The starting design is a nanobody (VHH) modelled against a dodecin domain-containing protein from Paenibacillus, where it lies across a helix and the neighboring strand.

Target sequence: MKVLNYASDLAVKTFVSASAAGVEELINAWMLSKPHTFVTGLEFSSTVDPSSNTLEFAAIIVYQPSEQDQS

Starting nanobody: QVQLQESGGGLVQAGGSLRLSCAASGTISSVDLYGWYRQAPGKERELVAGILSNGFTFYADSVKSRFTISRDNAKNTVYLQMNSLKPEDTAVYYCAAFSFSGTARSYWGQGTQVTVSS

Backbone model:
């Protein structure tokens, strides 16, 4: 998903889990905690964690922070 | 790291009530959201109720008006009051904590069985 915005208006959040379902649960929980925040990008990836030699699933969300959604 | 311990599950007849407790310990100041989830056999785990650090709560449509999530900050404990229980509420109930400081993390309890007989 591609959006156009000033970089100074954007923030990034990273999500990591041992399973794809775990990343989904993290993203959904985060979205529930940010009801006034606009998501402008989402990327998903998997890789091998070099310290454990097991699959690691990660996502990154690009968003516009909202003052109403103070963390 | 956050550790969660559920209690209060058991067998109850339809129409009855149960109160689940979730004791939290560890780096709990970093927790942004506590949630109760449930998983019935053959189904995916689903959100039941959540409470944000600012006190805002939200519920699955299937449990609205019957279940209430609350938190006692002095005891670092999250509760789920379950009233008017139905057989379809039968599941393993899990407490979860979510921290969104830096890389987002989730922490889960071991689960507690709730069985509602007709």
């Amino acid at each position: 998903m591609k959006v156009l915005n000033y970089a100074s208006d954007l923030a990034v959040k990273t999500f990591v889990s041992a399973s794809a379902a775990g990343v989904e649960e993290l993203i959904n929980a985060w979205m529930l905690s940010k009801p006034h925040t606009f998501v402008t990008g989402l990327e998903f990836s998997s890789t091998v964690d070099p310290s454990s030699n097991t699959l690691e699933f990660a996502a990154i969300i690009v968003y516009q922070p909202s003052e109403q959604d103070q963390s | 790291q956050v550790q969660l311990q559920e209690s209060g599950g058991g067998l109850v007849q339809a129409g009855g009530s149960l109160r689940l407790s979730c004791a939290a310990s560890g780096t709990i100041s970093s927790v942004d959201l506590y949630g109760w989830y449930r998983q019935a056999p053959g189904k995916e785990r689903e959100l039941v109720a959540g409470i944000l650090s600012n006190g805002f709560t939200f519920y699955a449509d299937s449990v609205k008006s019957r279940f209430t999530i609350s938190r006692d900050n002095a005891k670092n404990t999250v509760y789920l009051q379950m009233n008017s229980l139905k057989p379809e509420d039968t599941a393993v109930y899990y407490c979860a904590a979510f921290s969104f400081s830096g890389t987002a993390r989730s922490y889960w309890g071991q689960g507690t069985q709730v069985t509602v007989s007709s």

Residues are numbered sequentially along each chain, without an antibody numbering scheme. The binder's CDR3 loop makes much of the contact: F98, F100 and S106 cover a helical patch formed by target L26, A29, W30 and S33, while the backbone at F100, G102 and A104 hydrogen-bonds to the target strand at K13 and T14. Binder L33 in CDR1 and L52 and F58 in CDR2 also rest on the helix, and framework residues R45 and W108 meet target E25, the arginine through a salt bridge.

All structures and outcomes here are computed rather than measured, with each swap's effect inferred from the predicted interface. Each mutant is compared with the parent, meaning the best design up to that point.

## F58Y

F58Y leaves the modelled interaction about as strong as before. This CDR2 ring lies against target L32 as either phenylalanine or tyrosine, so the added hydroxyl appears to be tolerated without contributing anything. The parent keeps F58.

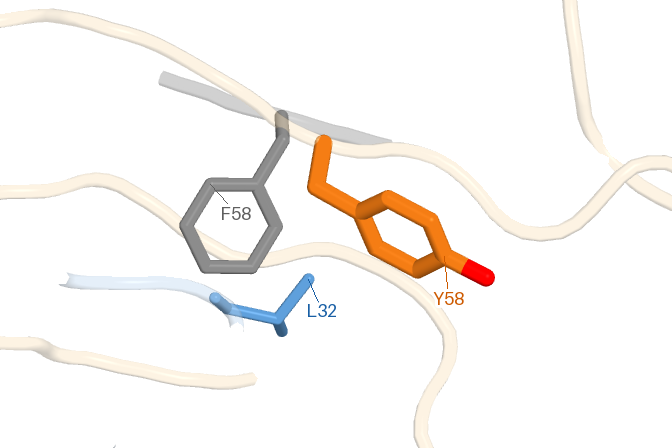
F58Y beside target L32, with the old side chain in gray, the new one in orange and the target in blue. Throughout, dashed lines are the polar contacts of just the one model drawn; the discussion ignores those that don't recur across predictions.

## L33D/F98Y

L33D/F98Y brings a large predicted loss. In the parent, binder L33 touches target A29 and binder F98 covers L26 and A29, whereas the mutant cannot be placed reliably. A carboxylate and a hydroxyl may be costly to bury against this nonpolar part of the helix, though their effects cannot be separated. Neither is kept.

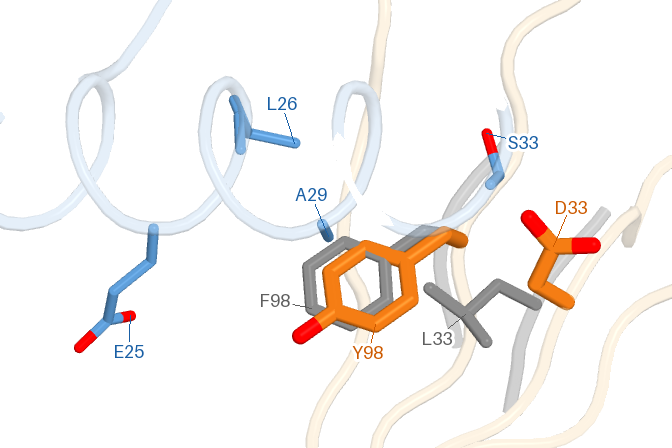
L33D/F98Y with target E25, L26, A29 and S33.

## F100L/S106T

The pair F100L/S106T is computed to be unfavorable and is dropped. The parent's F100 ring spreads over target A29, W30 and S33, and its S106 sits against target L26. Leucine offers less flat surface and threonine adds a branch close to the helix. Either could matter, but the mutant's position is too uncertain to tell.

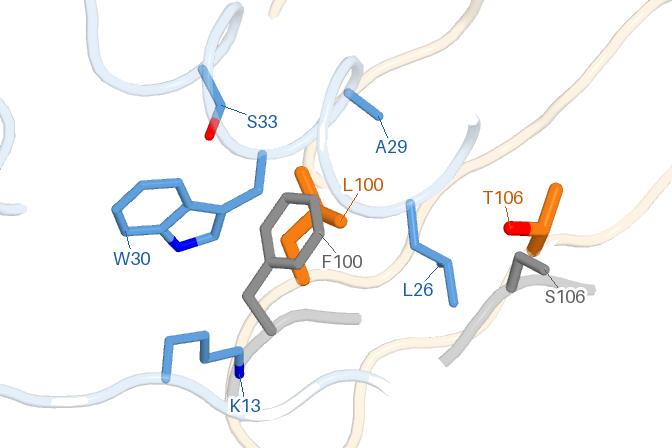
F100L/S106T among target K13, L26, A29, W30 and S33.

## F100M/R105W

With F100M/R105W, the modelled interaction gets much weaker. A flexible chain replaces the ring beside target W30, and a bulky indole replaces an arginine that only grazes target V16 and L26. No dependable binding geometry emerges. Lost aromatic packing is a plausible cause, although the tryptophan may share the blame, and the parent stands.

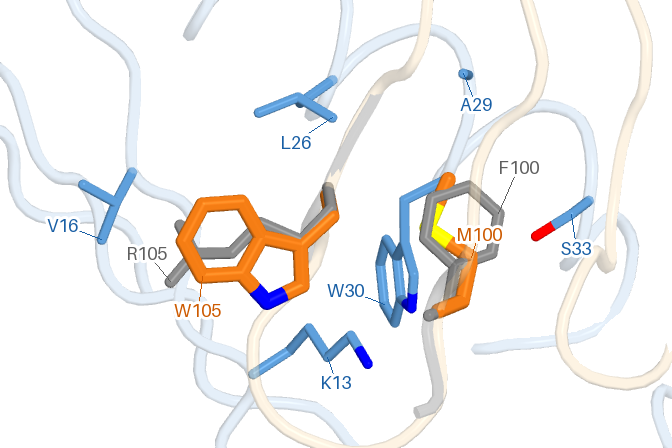
F100M/R105W with target K13, V16, L26, A29, W30 and S33.

## S101T

S101T makes no appreciable difference to the prediction. Serine and threonine both make only glancing contact with target K13, so the extra methyl group seems to have little to engage, despite its place in the middle of CDR3. The swap is not carried forward.

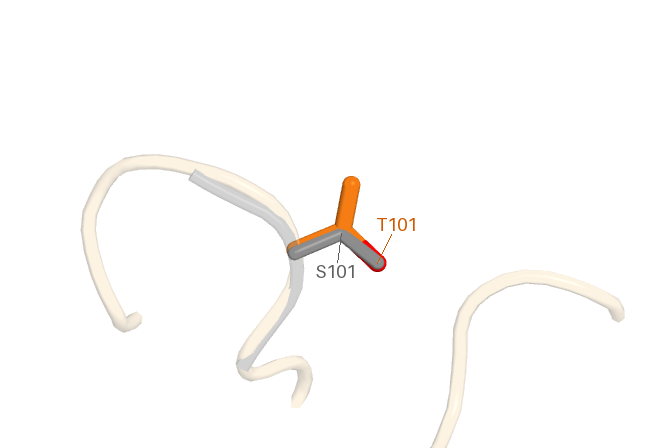
S101T, with no target residue near enough to be drawn.

## L52M

The L52M mutant is computed to be about level with the parent. Methionine rests on target S33 just as leucine does, suggesting that one nonpolar chain of this size serves as well as the other beside the small polar serine. L52 stays.

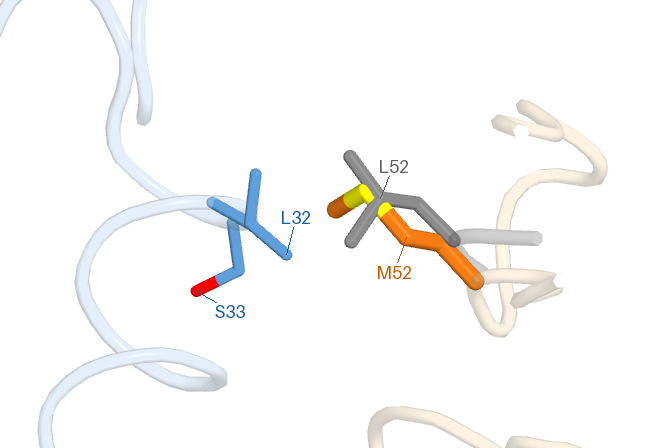
L52M next to target L32 and S33.

## F100R/S101Y

A large predicted loss follows from F100R/S101Y, and both swaps are discarded. Arginine brings a positive charge to the site where phenylalanine covers target A29 and W30, with target K13 nearby, while tyrosine adds bulk at a position that hardly reaches the target. The mutant has no trustworthy placement, so a mismatch between charge and nonpolar surface is only an inference.

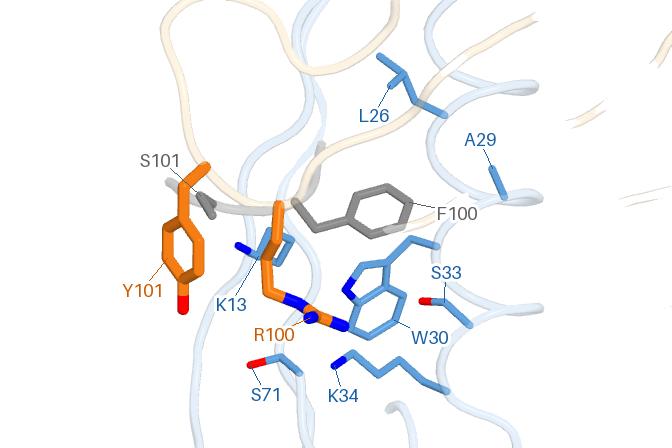
F100R/S101Y laid onto the parent's pose, near target residues including K13, A29, W30 and K34.

## G102L

G102L gives a predicted gain and becomes the new parent. The backbone at this position hydrogen-bonds to target K13 both before and after, and the leucine side chain picks up no clear packing partner, so the contacts do not explain the result. One possibility is that replacing flexible glycine steadies CDR3 in a shape that suits the target strand.

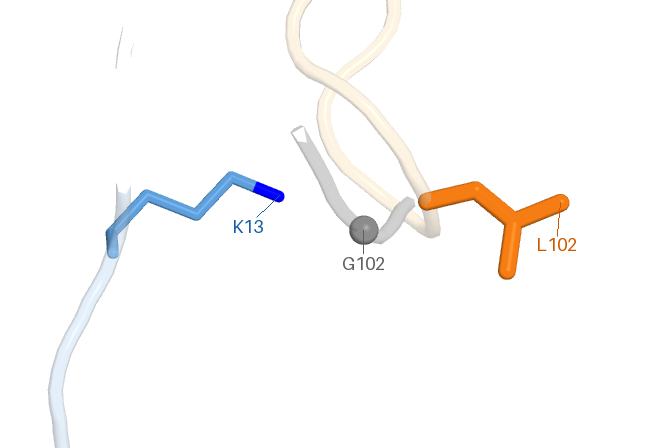
G102L beside target K13.

## S106L

S106L is computed to be strongly unfavorable. In the parent, which now carries L102, S106 only brushes target L26, yet with leucine there the binder finds no convincing position. A nonpolar neighbor might seem to invite a larger hydrophobic residue, but there may be too little room between CDR3 and the helix. Serine is retained.

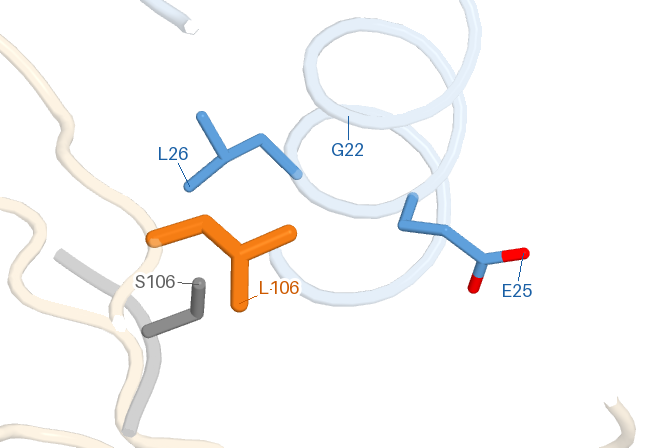
S106L with target G22, E25 and L26.

## S106D

The modelled interaction gets far weaker with S106D. Serine's light touch on target L26 gives way to an uncertain arrangement of the whole complex. Aspartate would put a negative charge near target E25, and it is also larger than serine. Taken with the leucine result, this suggests a site that suits a small neutral residue, and the parent is unchanged.

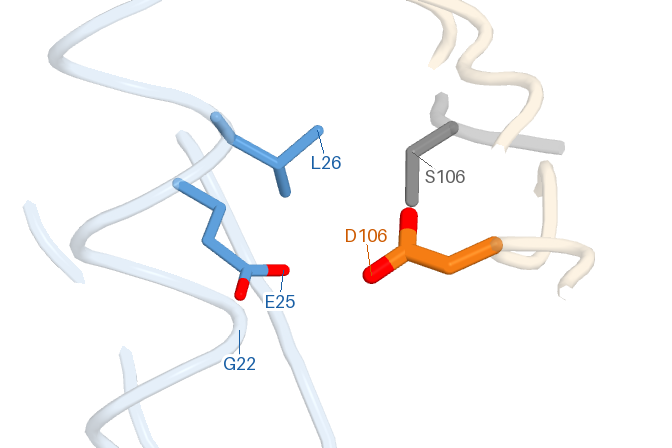
S106D with target G22, E25 and L26.

## A104L

A104L produces a large predicted loss and is set aside. The alanine methyl sits against target F15, where CDR3 runs alongside the strand. The mutant's contacts cannot be read with confidence, but a leucine could plausibly push the loop away from the strand and disturb the nearby backbone hydrogen bonds.

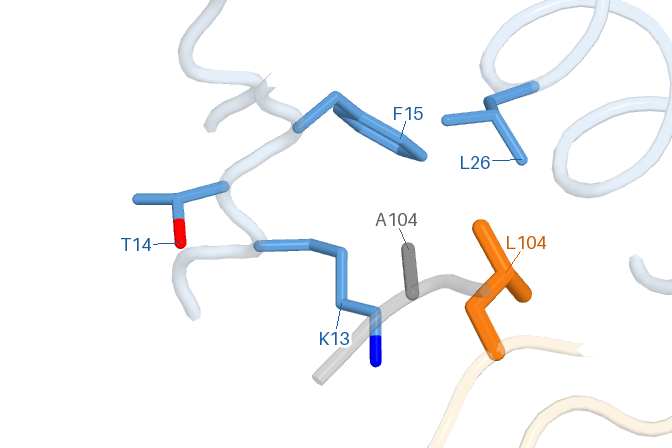
A104L among target K13, T14, F15 and L26.

## A104S

A104S makes the modelled interaction weaker. Serine keeps the contact with target F15, touches L26 and adds a hydrogen bond to the T14 backbone, but binder F98 loses its packing against target L26. The new bond may not repay that loss and the cost of burying a hydroxyl among nonpolar side chains. Alanine, both small and nonpolar, remains in the parent.

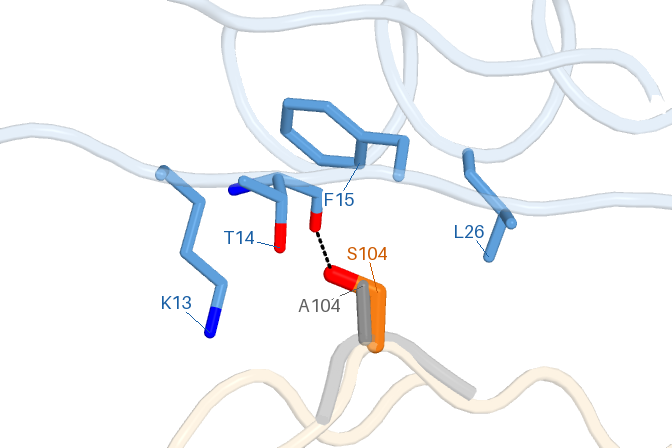
A104S among target K13, T14, F15 and L26.

## F100I/R105L

F100I/R105L is computed to be highly unfavorable. In this parent, F100 lies against target K13, A29 and W30, while R105 scarcely meets target L26. The mutant does not settle into a credible complex and is not kept. Hydrophobicity alone may be insufficient at position 100, although the loss of the arginine clouds that reading.

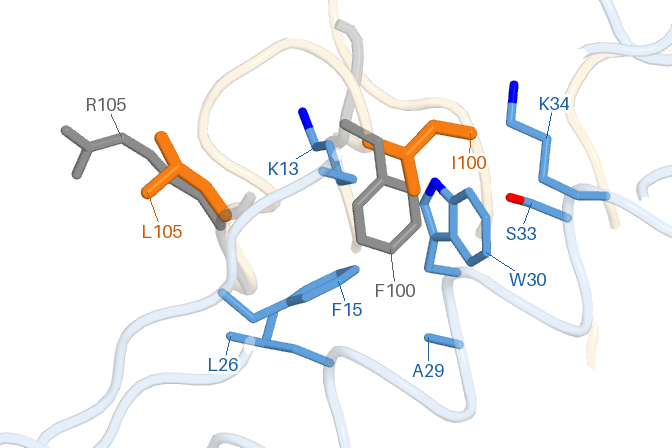
F100I/R105L laid onto the parent's pose, near target residues including F15, L26, A29 and W30.

## F100K

On its own, F100K causes a large predicted loss. It removes the ring from target A29 and W30 and introduces a positive charge near target K13 and K34, leaving the binder's placement unresolved. Here the damage can be assigned to position 100, though lost packing and added charge may both contribute. Phenylalanine stays.

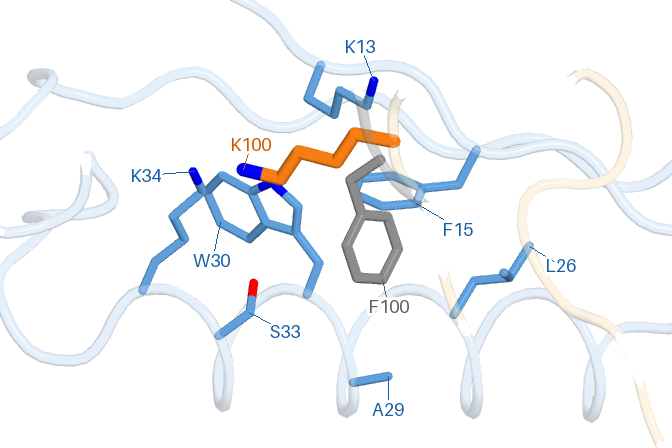
F100K laid onto the parent's pose, near target residues including K13, A29, W30 and K34.

## F58L

F58L is computed to be unfavorable, so the parent keeps its phenylalanine. Both side chains lean on target L32, and the contacts offer no clear reason for the difference. Simply keeping a hydrophobic residue there does not preserve the predicted strength.

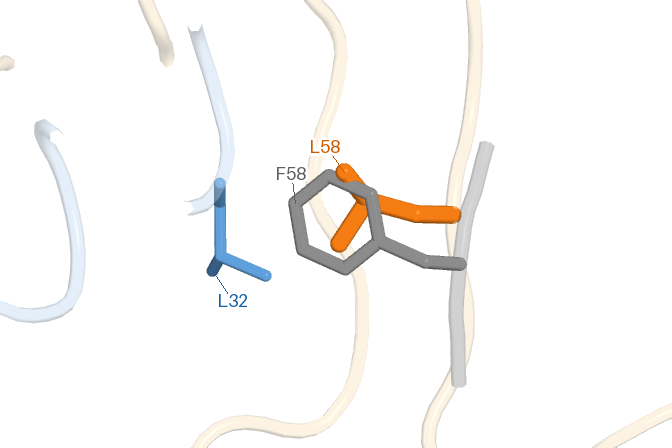
F58L beside target L32.

## L52N/F58T

With L52N/F58T, the modelled interaction gets stronger, and both swaps join G102L in the parent. N52 still rests on target S33 and now hydrogen-bonds to its backbone, which the leucine side chain cannot do. T58 maintains the contact with target L32. Elsewhere, binder L33 gains packing against target L32 and S33, and framework L47 reaches target L32. This side of the nanobody seems to fit the helix more closely, but neither swap can be credited alone.

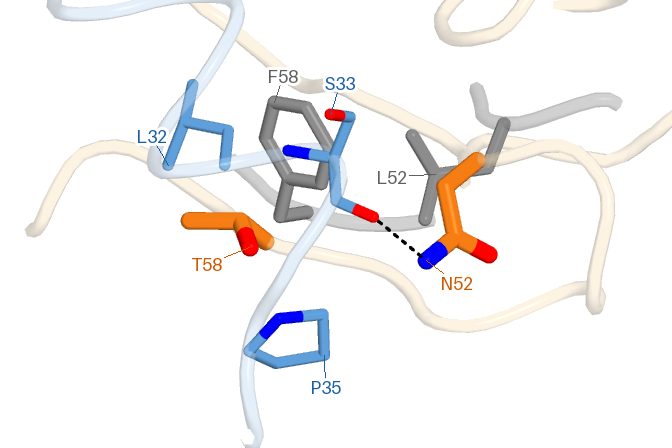
L52N/F58T with target L32, S33 and P35.

## N52S/F100L

N52S/F100L leads to a large predicted loss and is rejected. The shorter S52 loses the hydrogen bond to target S33 and hardly reaches that residue. L100 keeps the backbone bond to target K13 and still covers A29 and W30, but misses F15, which the parent's ring touches. Binder L33, L47 and N54 also lose contacts with target S33, L32 and Q68, respectively, suggesting that the pair loosens the interface well beyond the swapped positions.

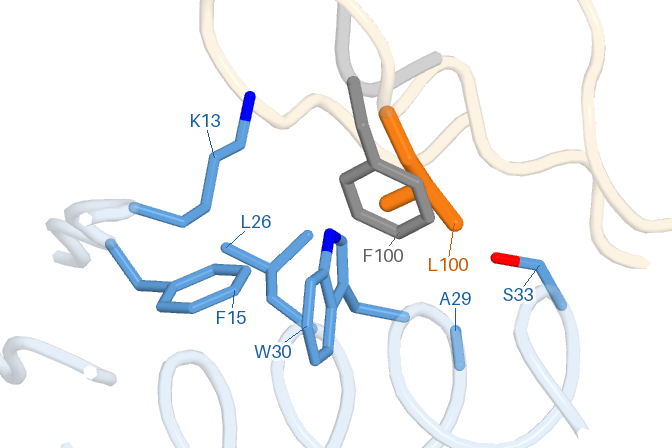
The F100L swap among target K13, F15, L26, A29, W30 and S33.

## N54D

N54D weakens the modelled interaction. In the parent, N54 hydrogen-bonds to the backbone of target Q68 and Q70 and lies against S71 at the C-terminus. Aspartate gives up those contacts and sits close to the like charge of target D69, while binder L47 slips off target L32. Repulsion and the missing amide donor are both likely causes. Asparagine is kept.

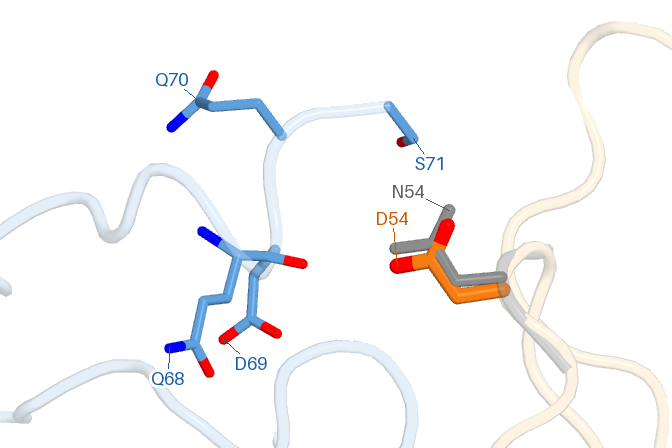
N54D with target Q68, D69, Q70 and S71.

## T58N/S101N

T58N/S101N yields neither a clear predicted gain nor a loss. N58 meets target L32 as threonine does, and N101, like serine, only skims target K13. Both positions appear to accept another modest polar residue in this setting, and the parent stays as it is.

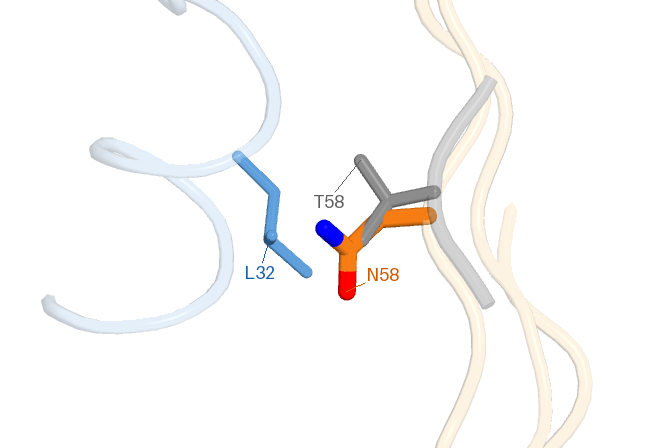
The T58N swap beside target L32.

## The resulting design and what the target favors

The best design overall carries L52N/F58T/G102L. Its modelled interaction is much stronger than that of the starting nanobody, although the interface is predicted with only moderate confidence.

Final sequence: QVQLQESGGGLVQAGGSLRLSCAASGTISSVDLYGWYRQAPGKERELVAGINSNGFTTYADSVKSRFTISRDNAKNTVYLQMNSLKPEDTAVYYCAAFSFSLTARSYWGQGTQVTVSS

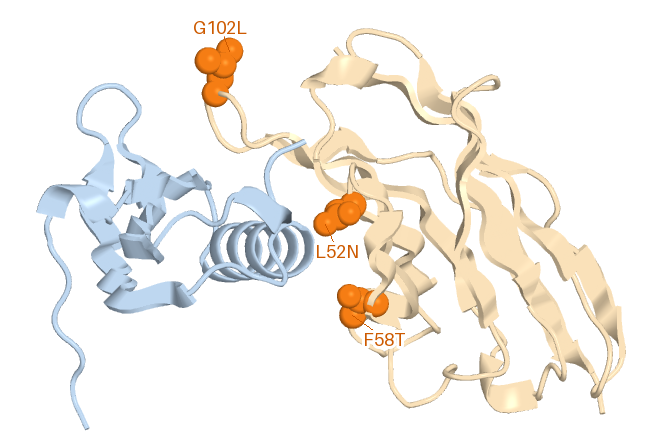
The whole final complex, with the target in pale blue, the binder in pale orange and the side chains of L52N/F58T/G102L as orange spheres.

The predictions favor a binder that covers the target's nonpolar patch at F15, L26, A29 and W30 with the CDR3 rings F98 and F100, while the loop backbone hydrogen-bonds to target K13. Every mutant lacking F100 is computed to be weaker, though only lysine is tested alone. Close by, small side chains are preferred, with alanine at binder position 104 and serine at 106. Leucine is favored over glycine at 102 for reasons the contacts leave open, and position 101 tolerates serine, threonine or asparagine.

In CDR2, the predictions favor neutral polar residues: N52 bonding to the backbone of target S33, paired with T58 against L32, and N54 bonding to the backbone of the target's C-terminal tail. Binder L33 and L47 supply nonpolar packing on the helix. The final model also has binder S53 bonded to target S71, F56 against P35 and H36, and R45 and W108 on E25, but no mutant tests these contacts.

The changes to avoid, on these predictions, are removing the ring at binder position 100, adding bulk at 104 or 106, and placing a hydroxyl at 104. Aspartate is disfavored at 54 and 106, near the target's acidic D69 and E25, as is making 33 and 98 more polar together where they face the nonpolar side of the helix.